# Substitutions in an antibody Fv against 3-deoxy-D-manno-octulosonic acid transferase

The starting design was an antibody Fv modelled against 3-deoxy-D-manno-octulosonic acid transferase from Gammaproteobacteria, possibly a single domain of the enzyme. All structures and binding changes described here were computed, and none was measured in the laboratory.

Target: METELWPNLIAALHKRKIPLVIANARLSARSAAGYAKLGKFVRRLLRRITLIAAQNEEDGARFVALGAKNNQVTVTGSLKFDIL

Starting design: VH: DVQLQESGPSLVKPSQTLSLTCSVTGDSSTSFQWSWIRKFPGNRLEYMGYVASDDDSHYNPSLKSRISITRDTSKNQYYLDLNSVTTEDTATYYCANQYEGYWGQGTLVTVSA VL: DIVLTQSPATLSVTPGNSVSLSCRASQSVILFLHWYQQKSHESPRLLIKYRKKPASGIPSRFSGSGSGTDFTLSINSVETEDFGMYFCQQYSDGMATFGGGTKLEIK

Backbone model:
Amino acid sequence: METELWPNLIAALHKRKIPLVIANARLSARSAAGYAKLGKFVRRLLRRITLIAAQNEEDGARFVALGAKNNQVTVTGSLKFDIL
Amino acid sequence: DVQLQESGPSLVKPSQTLSLTCSVTGDSSTSFQWSWIRKFPGNRLEYMGYVASDDDSHYNPSLKSRISITRDTSKNQYYLDLNSVTTEDTATYYCANQYEGYWGQGTLVTVSA
Amino acid sequence: DIVLTQSPATLSVTPGNSVSLSCRASQSVILFLHWYQQKSHESPRLLIKYRKKPASGIPSRFSGSGSGTDFTLSINSVETEDFGMYFCQQYSDGMATFGGGTKLEIK
């Protein structure tokens, strides 16, 4: 349901310079508030991701507020709505 | 929804510290950044900085040596301290959650001898 | 830092006419571009979020458009309650910046 951040996998890919793209990324307001308590750890983790393609603007904004750079986040829309 | 209300002195003398409080009410369970913004005479807005859920702070570099933003979660409050003020710090001060677009009513602070 | 330049500084309009307010960014803004209205002695009111999404309760005569570095707030059929200041805002890298504002006044 929500996008999971796997610190060890992300760190391993980053250490090997393998780009990582998260498609259809989701992040609820409650989950964002929870991640925010981890502070700089989450910011550093997010900045190791090459591109975050968020499902909507609110989810994308939460990744940016948690520390992703503006150029790491794009909005691709909901696949469910587009298929209907 | 979140409600924000500023309180503190309306008059501060030069060289003193300007200290303001923001009281947070309503459902703030999803808020994780607490900001201060000021509006100068002439309608220029300046973002001052924020404090986050991990109590780390991020400040506008132009203010970095003079500013402190802190919070007290037990009171649902956060604070602005601006040291060594001058008449150029005269402004309306707002507490805000800028990524969600919530603003307090604002409080005018005049710095005058 | 991303500099936001708003134009014109003042816009005089007769109620019932339509207007467009410009916000130009010094660097590309992908997501976090907001528009606020501020009337005298009031706090800023969020009108448009994320370039083009109306905030809750905002009249349909307000719309946002643009991408990259050029953004526009449009007000169709201006009403007397619309006069006041309008600001654009961006947020990136832990910092917000604001445009210098456009004053909308009665002609």

Antibody residues carry the prefix H: (heavy) or L: (light), target residues carry none, and numbering is sequential along each chain.

The Fv sat across a largely helical surface. H:Phe32 covered Ala32, Ala33, Ala36, Ala65 and Leu66, while H:Gln33 hydrogen-bonded to the Ala65 backbone. The light chain packed around Ala61 and Val64, with L:Lys49 and L:Lys53 facing the acidic pair Glu57 and Glu58. H:Asp56 paired with Lys40, and L:Asp93 with Arg47.

Each mutant was compared with its parent, the best design up to that point.

## Isoleucine in place of H:Phe32

This substitution produced equivalent predicted binding, and the parent was kept. Isoleucine in this CDR-H1 position still touched Ala33, Ala36 and Ala65 but no longer reached Ala32 or Leu66. A smaller hydrophobic side chain apparently served the alanine-rich patch adequately.

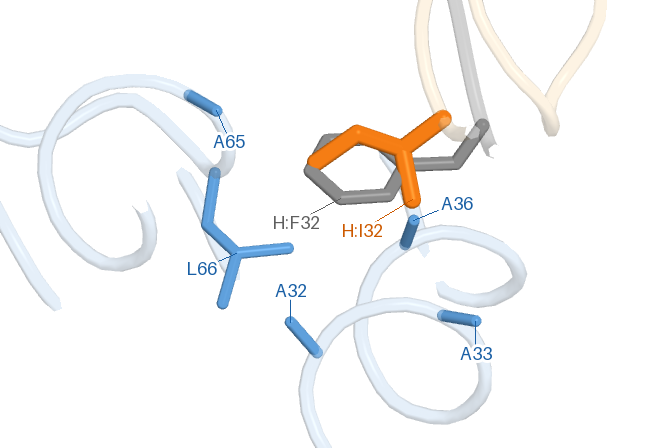
Isoleucine (orange, new) in place of H:Phe32 (gray, old), with target residues Ala32, Ala33, Ala36, Ala65 and Leu66 in blue. Here and below, any dashes link polar atoms that lie close in one sampled model; some don't hold up in repeat predictions, and the text doesn't count them.

## Methionine in place of H:Ala52, phenylalanine in place of H:Tyr99 and L:Leu31

This mutant was predicted to grip the target more tightly and became the parent. L:Phe31 kept the leucine's contacts with Glu57, Gly60 and Ala61 and extended to Val64, Val73 and Val75. H:Phe99 added Ala61 to its Ala65 contact, and H:Met52 grazed Ala36, Ala65 and Leu66, where alanine had made no steady contact. Broader nonpolar burial probably helped, although no substitution was tested separately.

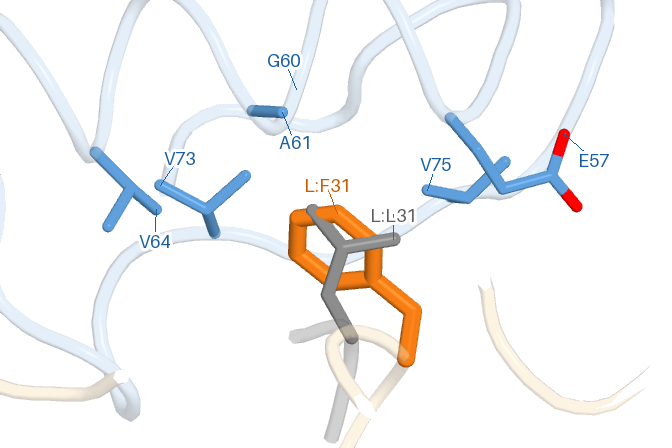
Phenylalanine in place of L:Leu31, with Glu57, Gly60, Ala61, Val64, Val73 and Val75.

## Glycine in place of L:Ile30, arginine in place of L:Tyr50, phenylalanine in place of L:Tyr91

Predicted affinity was maintained, so the parent stayed. L:Arg50 formed salt bridges with Glu57 and Glu58 but gave up the tyrosine's packing on Ala61. L:Phe91 lost Val64, and L:Gly30 only brushed Asn70, replacing an isoleucine that was itself in light contact. The new charge pairs may have offset the lost packing.

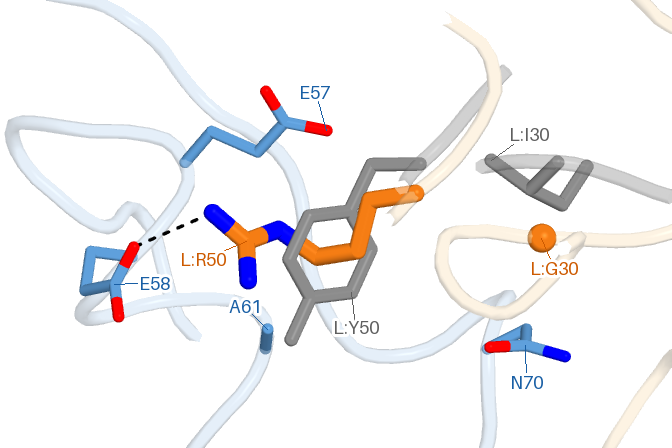
Arginine in place of L:Tyr50 and glycine in place of L:Ile30, near Glu57, Glu58, Ala61 and Asn70, with the old binder overlaid on the new pose.

## Aspartate in place of L:Gly94

The modelled interface became stronger, and this mutant became the parent. Glycine at this CDR-L3 position had made no steady contact, whereas aspartate bridged both Arg43 and Arg47. A carboxylate between two arginines plausibly explained the gain, even though H:Asp56 lost its own pairing with Arg43. H:Met52 also settled onto Ala36 and Leu66.

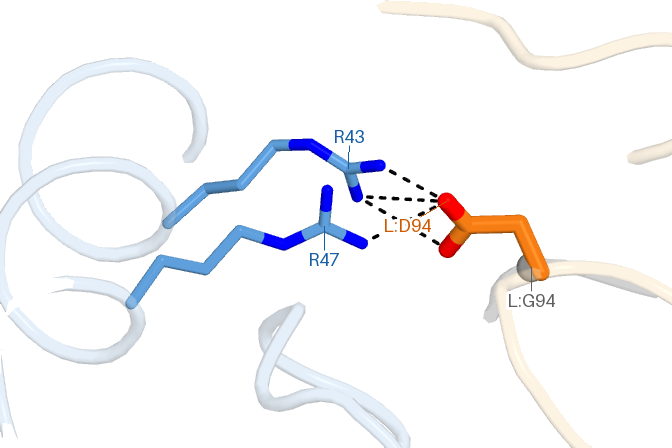
Aspartate in place of L:Gly94, with Arg43 and Arg47.

## Tyrosine in place of H:Thr30, lysine in place of L:Ile30, leucine in place of L:Phe32

These substitutions produced looser predicted binding and were dropped. H:Tyr30 added a hydrogen bond to Arg30, L:Leu32 added Val64 to its Ala61 contact, and L:Lys30 exchanged packing on Thr74 for hydrogen bonds to the Asn70 and Val73 backbone. However, H:Gln33 lost its bond to Ala65, and H:Met52 left Ala36 and Leu66, perhaps outweighing the additions.

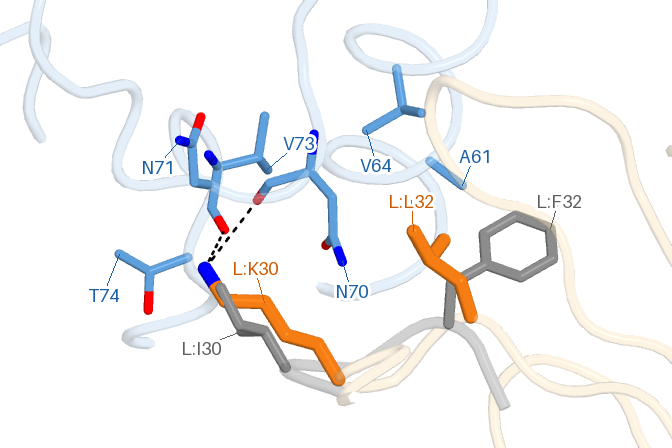
Lysine in place of L:Ile30 and leucine in place of L:Phe32, near Ala61, Val64, Asn70, Val73 and Thr74.

## Lysine in place of L:Ile30

On its own, the lysine form was predicted to grip less tightly, and it was discarded. The same backbone hydrogen bonds replaced the Thr74 contact, and H:Gln33 and H:Met52 suffered the same losses. Lysine could therefore have accounted for the preceding decline, possibly by shifting the whole Fv.

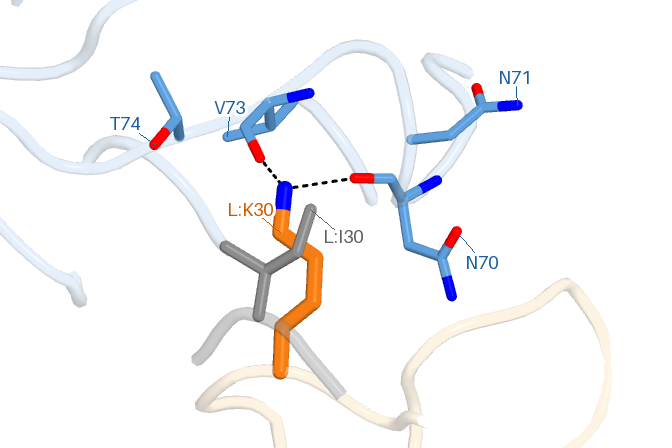
Lysine in place of L:Ile30, with Asn70, Asn71, Val73 and Thr74.

## Threonine in place of H:Asp54, alanine in place of L:Tyr50, asparagine in place of L:Arg51

Predicted affinity decreased sharply, and the parent was retained. H:Asp54 had packed on Lys37 and Gly39 and hydrogen-bonded to the Gly39 and Lys40 backbone, but threonine made no steady contact. In CDR-L2, alanine gave up nearly all the tyrosine's packing on Glu57, Glu58 and Ala61, and asparagine lost the arginine's salt bridge to Glu57. With both ends of the interface stripped, the cost could not be apportioned.

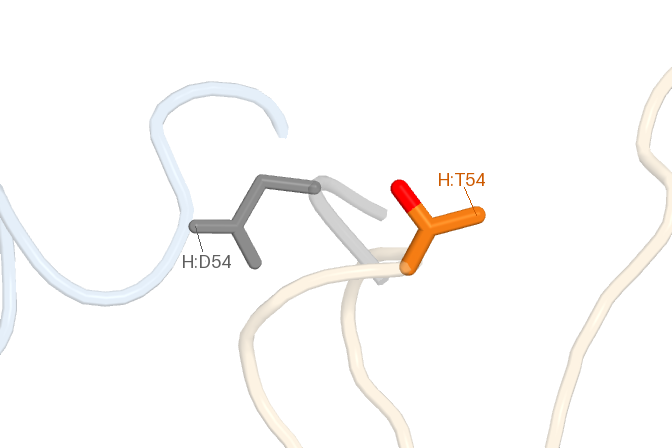
Threonine in place of H:Asp54, with the old binder overlaid on the new pose and no target residue near enough to draw.

## Alanine in place of L:Asp93

The computed interface became weaker, so the aspartate stayed. It had only skimmed Lys69 and Asn70, while alanine packed on Val64 and Gly67 and made a backbone hydrogen bond to Arg43. These local contacts did not explain the decline. Removing negative charge near basic residues, or the accompanying loss of H:Met52 packing, may have mattered.

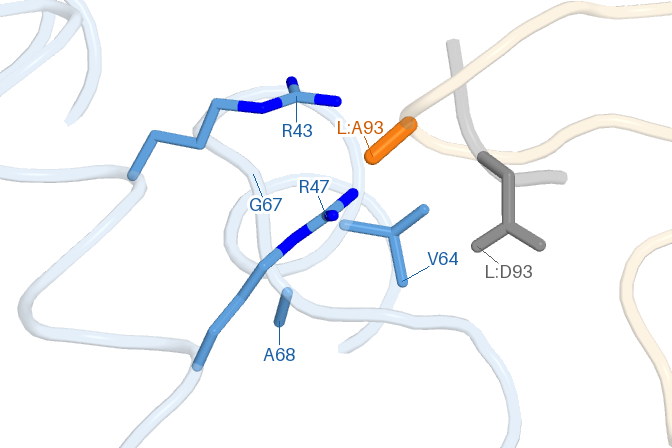
Alanine in place of L:Asp93, near Arg43, Arg47, Val64 and Gly67, with the old binder overlaid on the new pose.

## Tyrosine in place of H:Ser53 and H:Phe99, arginine in place of L:Phe31

This combination produced much looser predicted binding and was set aside. H:Tyr53 extended from Ala36 to Gly39 and Leu66, and H:Tyr99 traded Ala61 for Val64. L:Arg31 paired with Glu57 and hydrogen-bonded to Asn70 and Val73, but abandoned Gly60, Ala61, Val64 and Val75. Polar bonds may have been poor compensation for that nonpolar cover, though the tyrosines could also have contributed.

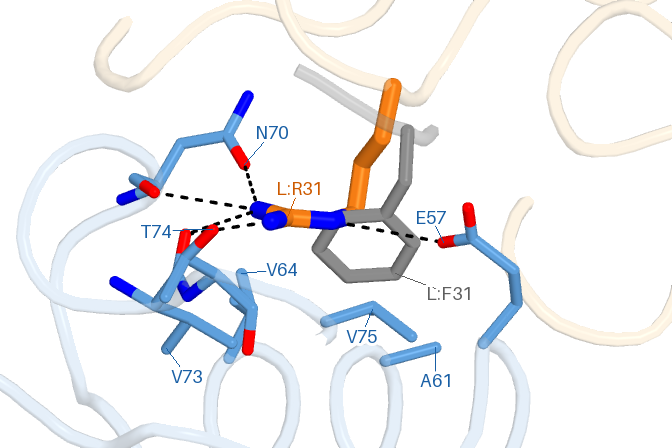
Arginine in place of L:Phe31, with Glu57, Ala61, Val64, Asn70, Val73 and Val75.

## Tyrosine in place of H:Phe32, leucine in place of L:Ser92, glycine in place of L:Asp94

This mutant was predicted to grip far less tightly and was not carried forward. H:Tyr32 kept the alanine contacts but lost Leu66, and L:Leu92 touched Asn70 as serine had. Glycine erased the salt bridges to Arg43 and Arg47, undoing an earlier gain and probably causing part of the drop.

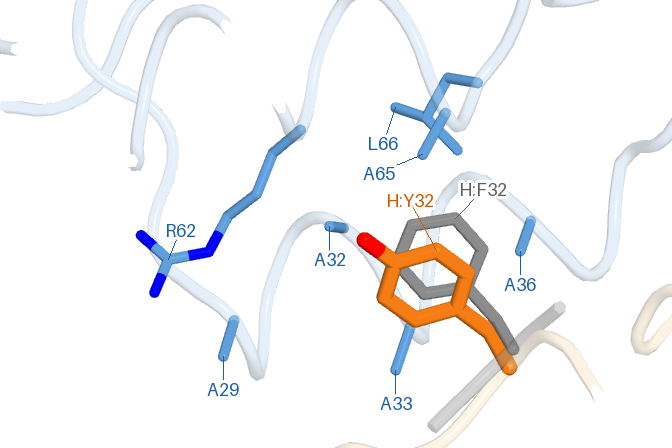
Tyrosine in place of H:Phe32, with Ala32, Ala33, Ala36, Ala65 and Leu66.

## Tyrosine in place of H:Thr30

Predicted affinity was essentially unchanged, and the threonine was kept. Tyrosine preserved the Ala29 contact and added packing on Arg30. This position at the rim seemed to accept a larger side chain without benefiting from it.

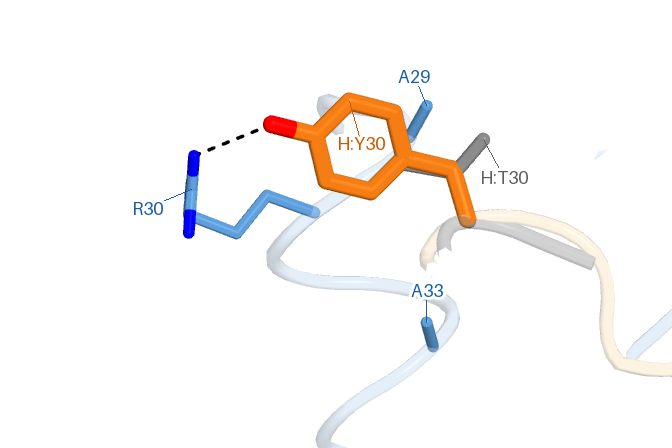
Tyrosine in place of H:Thr30, with Ala29, Arg30 and Ala33.

## Tyrosine in place of H:Asp56, leucine in place of L:Ile30, serine in place of L:Ala96

The modelled interface became much weaker, and the parent stood. H:Tyr56 lay against Arg43 where aspartate had touched Lys40, and L:Leu30 met Asn70 instead of Thr74. Neither residue at L:96 made steady contact. H:Phe32, H:Gln33 and H:Met52 all lost contacts. Removing an acid from a basic region and reshaping L:30 were both plausible causes.

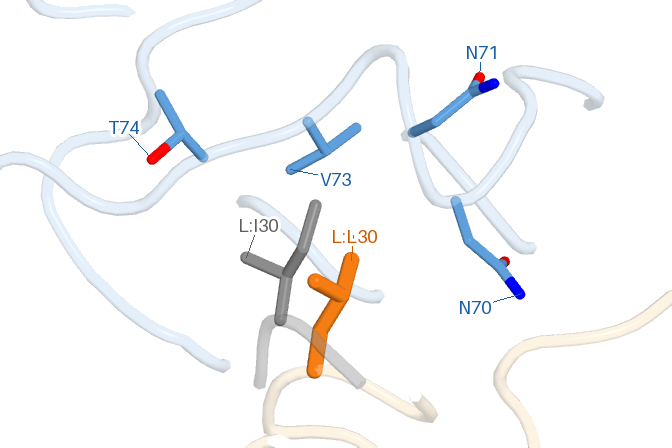
Leucine in place of L:Ile30, with Asn70, Asn71, Val73 and Thr74.

## Phenylalanine in place of L:Ile30

This substitution alone produced far looser predicted binding and was rejected. The ring packed on Asn70 instead of Thr74, while H:Phe32 lost Leu66, H:Gln33 lost its hydrogen bond and H:Met52 lost Ala36. Since glycine had been tolerated in an earlier combination, poorly fitting bulk seemed a likelier problem than the missing Thr74 contact.

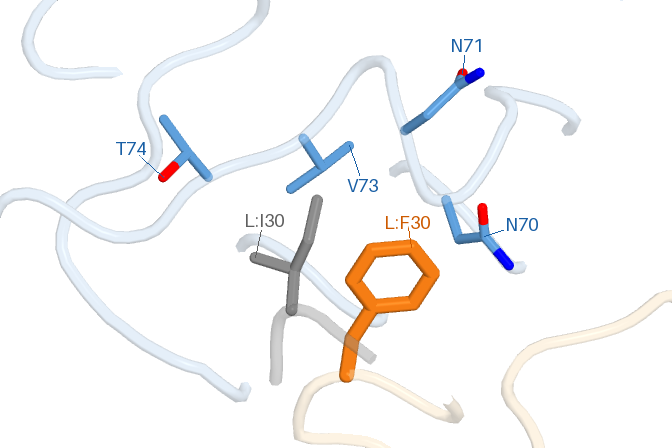
Phenylalanine in place of L:Ile30, with Asn70, Asn71, Val73 and Thr74.

## Methionine in place of H:Gln33, leucine in place of L:Ile30, glycine in place of L:Phe31

This form was expected to grip less tightly, leaving the parent in place. H:Met33 packed on Ala65 but could not supply the glutamine's hydrogen bond. L:Leu30 left Thr74 and only grazed Asn70 and Val73, and L:Gly31 reduced the ring's broad footprint to a faint touch on Glu57. Each loss could have contributed.

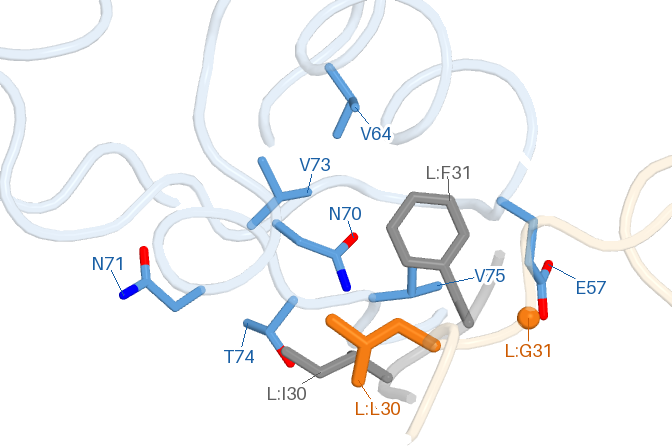
Leucine in place of L:Ile30 and glycine in place of L:Phe31, near Glu57, Val64, Asn70, Val73, Thr74 and Val75.

## Leucine in place of L:Tyr91

Predicted affinity decreased, and the tyrosine was retained. Leucine lost the packing on Val64 and made a backbone hydrogen bond to Asn70 instead, while H:Met52 slipped off Ala36 and Leu66. Phenylalanine had also lost Val64 in a mutant with no net penalty, so an aromatic ring may have mattered more than that particular contact.

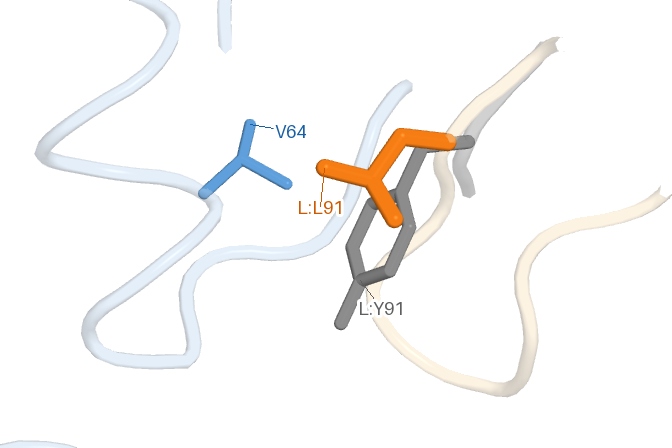
Leucine in place of L:Tyr91, with Val64.

## The resulting design and what the target wants

The best design carried methionine in place of H:Ala52, phenylalanine in place of H:Tyr99 and L:Leu31, and aspartate in place of L:Gly94. It was predicted to bind far better than the starting design, with moderate confidence in the modelled interface.

Final design: VH: DVQLQESGPSLVKPSQTLSLTCSVTGDSSTSFQWSWIRKFPGNRLEYMGYVMSDDDSHYNPSLKSRISITRDTSKNQYYLDLNSVTTEDTATYYCANQFEGYWGQGTLVTVSA VL: DIVLTQSPATLSVTPGNSVSLSCRASQSVIFFLHWYQQKSHESPRLLIKYRKKPASGIPSRFSGSGSGTDFTLSINSVETEDFGMYFCQQYSDDMATFGGGTKLEIK

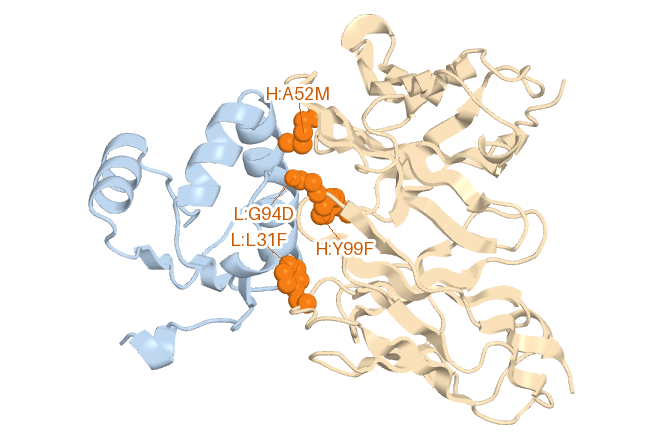
The whole final complex, with the target in pale blue, the binder in pale orange and side chains that differ from the start as orange spheres.

The predictions favored a nonpolar center: L:Phe31 over Ala61 and the neighboring valines, H:Phe99 on Ala61 and Ala65, and H:Met52 on Ala36 and Leu66, although these three were gained only as a group. They were supported by a hydrophobic side chain at H:32, an aromatic ring at L:91 and the H:Gln33 hydrogen bond to Ala65.

Around that center, the models favored complementary charge. Aspartate at L:94, facing Arg43 and Arg47, was the one gain traced to a single substitution. The best design also kept aspartates at L:93, H:54 and H:56 near basic residues, and placed L:Lys49, L:Arg51, L:Lys53 and L:Tyr50 against Glu57 and Glu58.

The predictions argued against lysine, phenylalanine and possibly leucine at L:30, where isoleucine remained the preferred choice. Combinations that removed the L:31 ring or those aspartates also fared poorly. New contacts were no guarantee of tighter predicted binding, particularly when the heavy chain lost its packing around Ala36 and Leu66.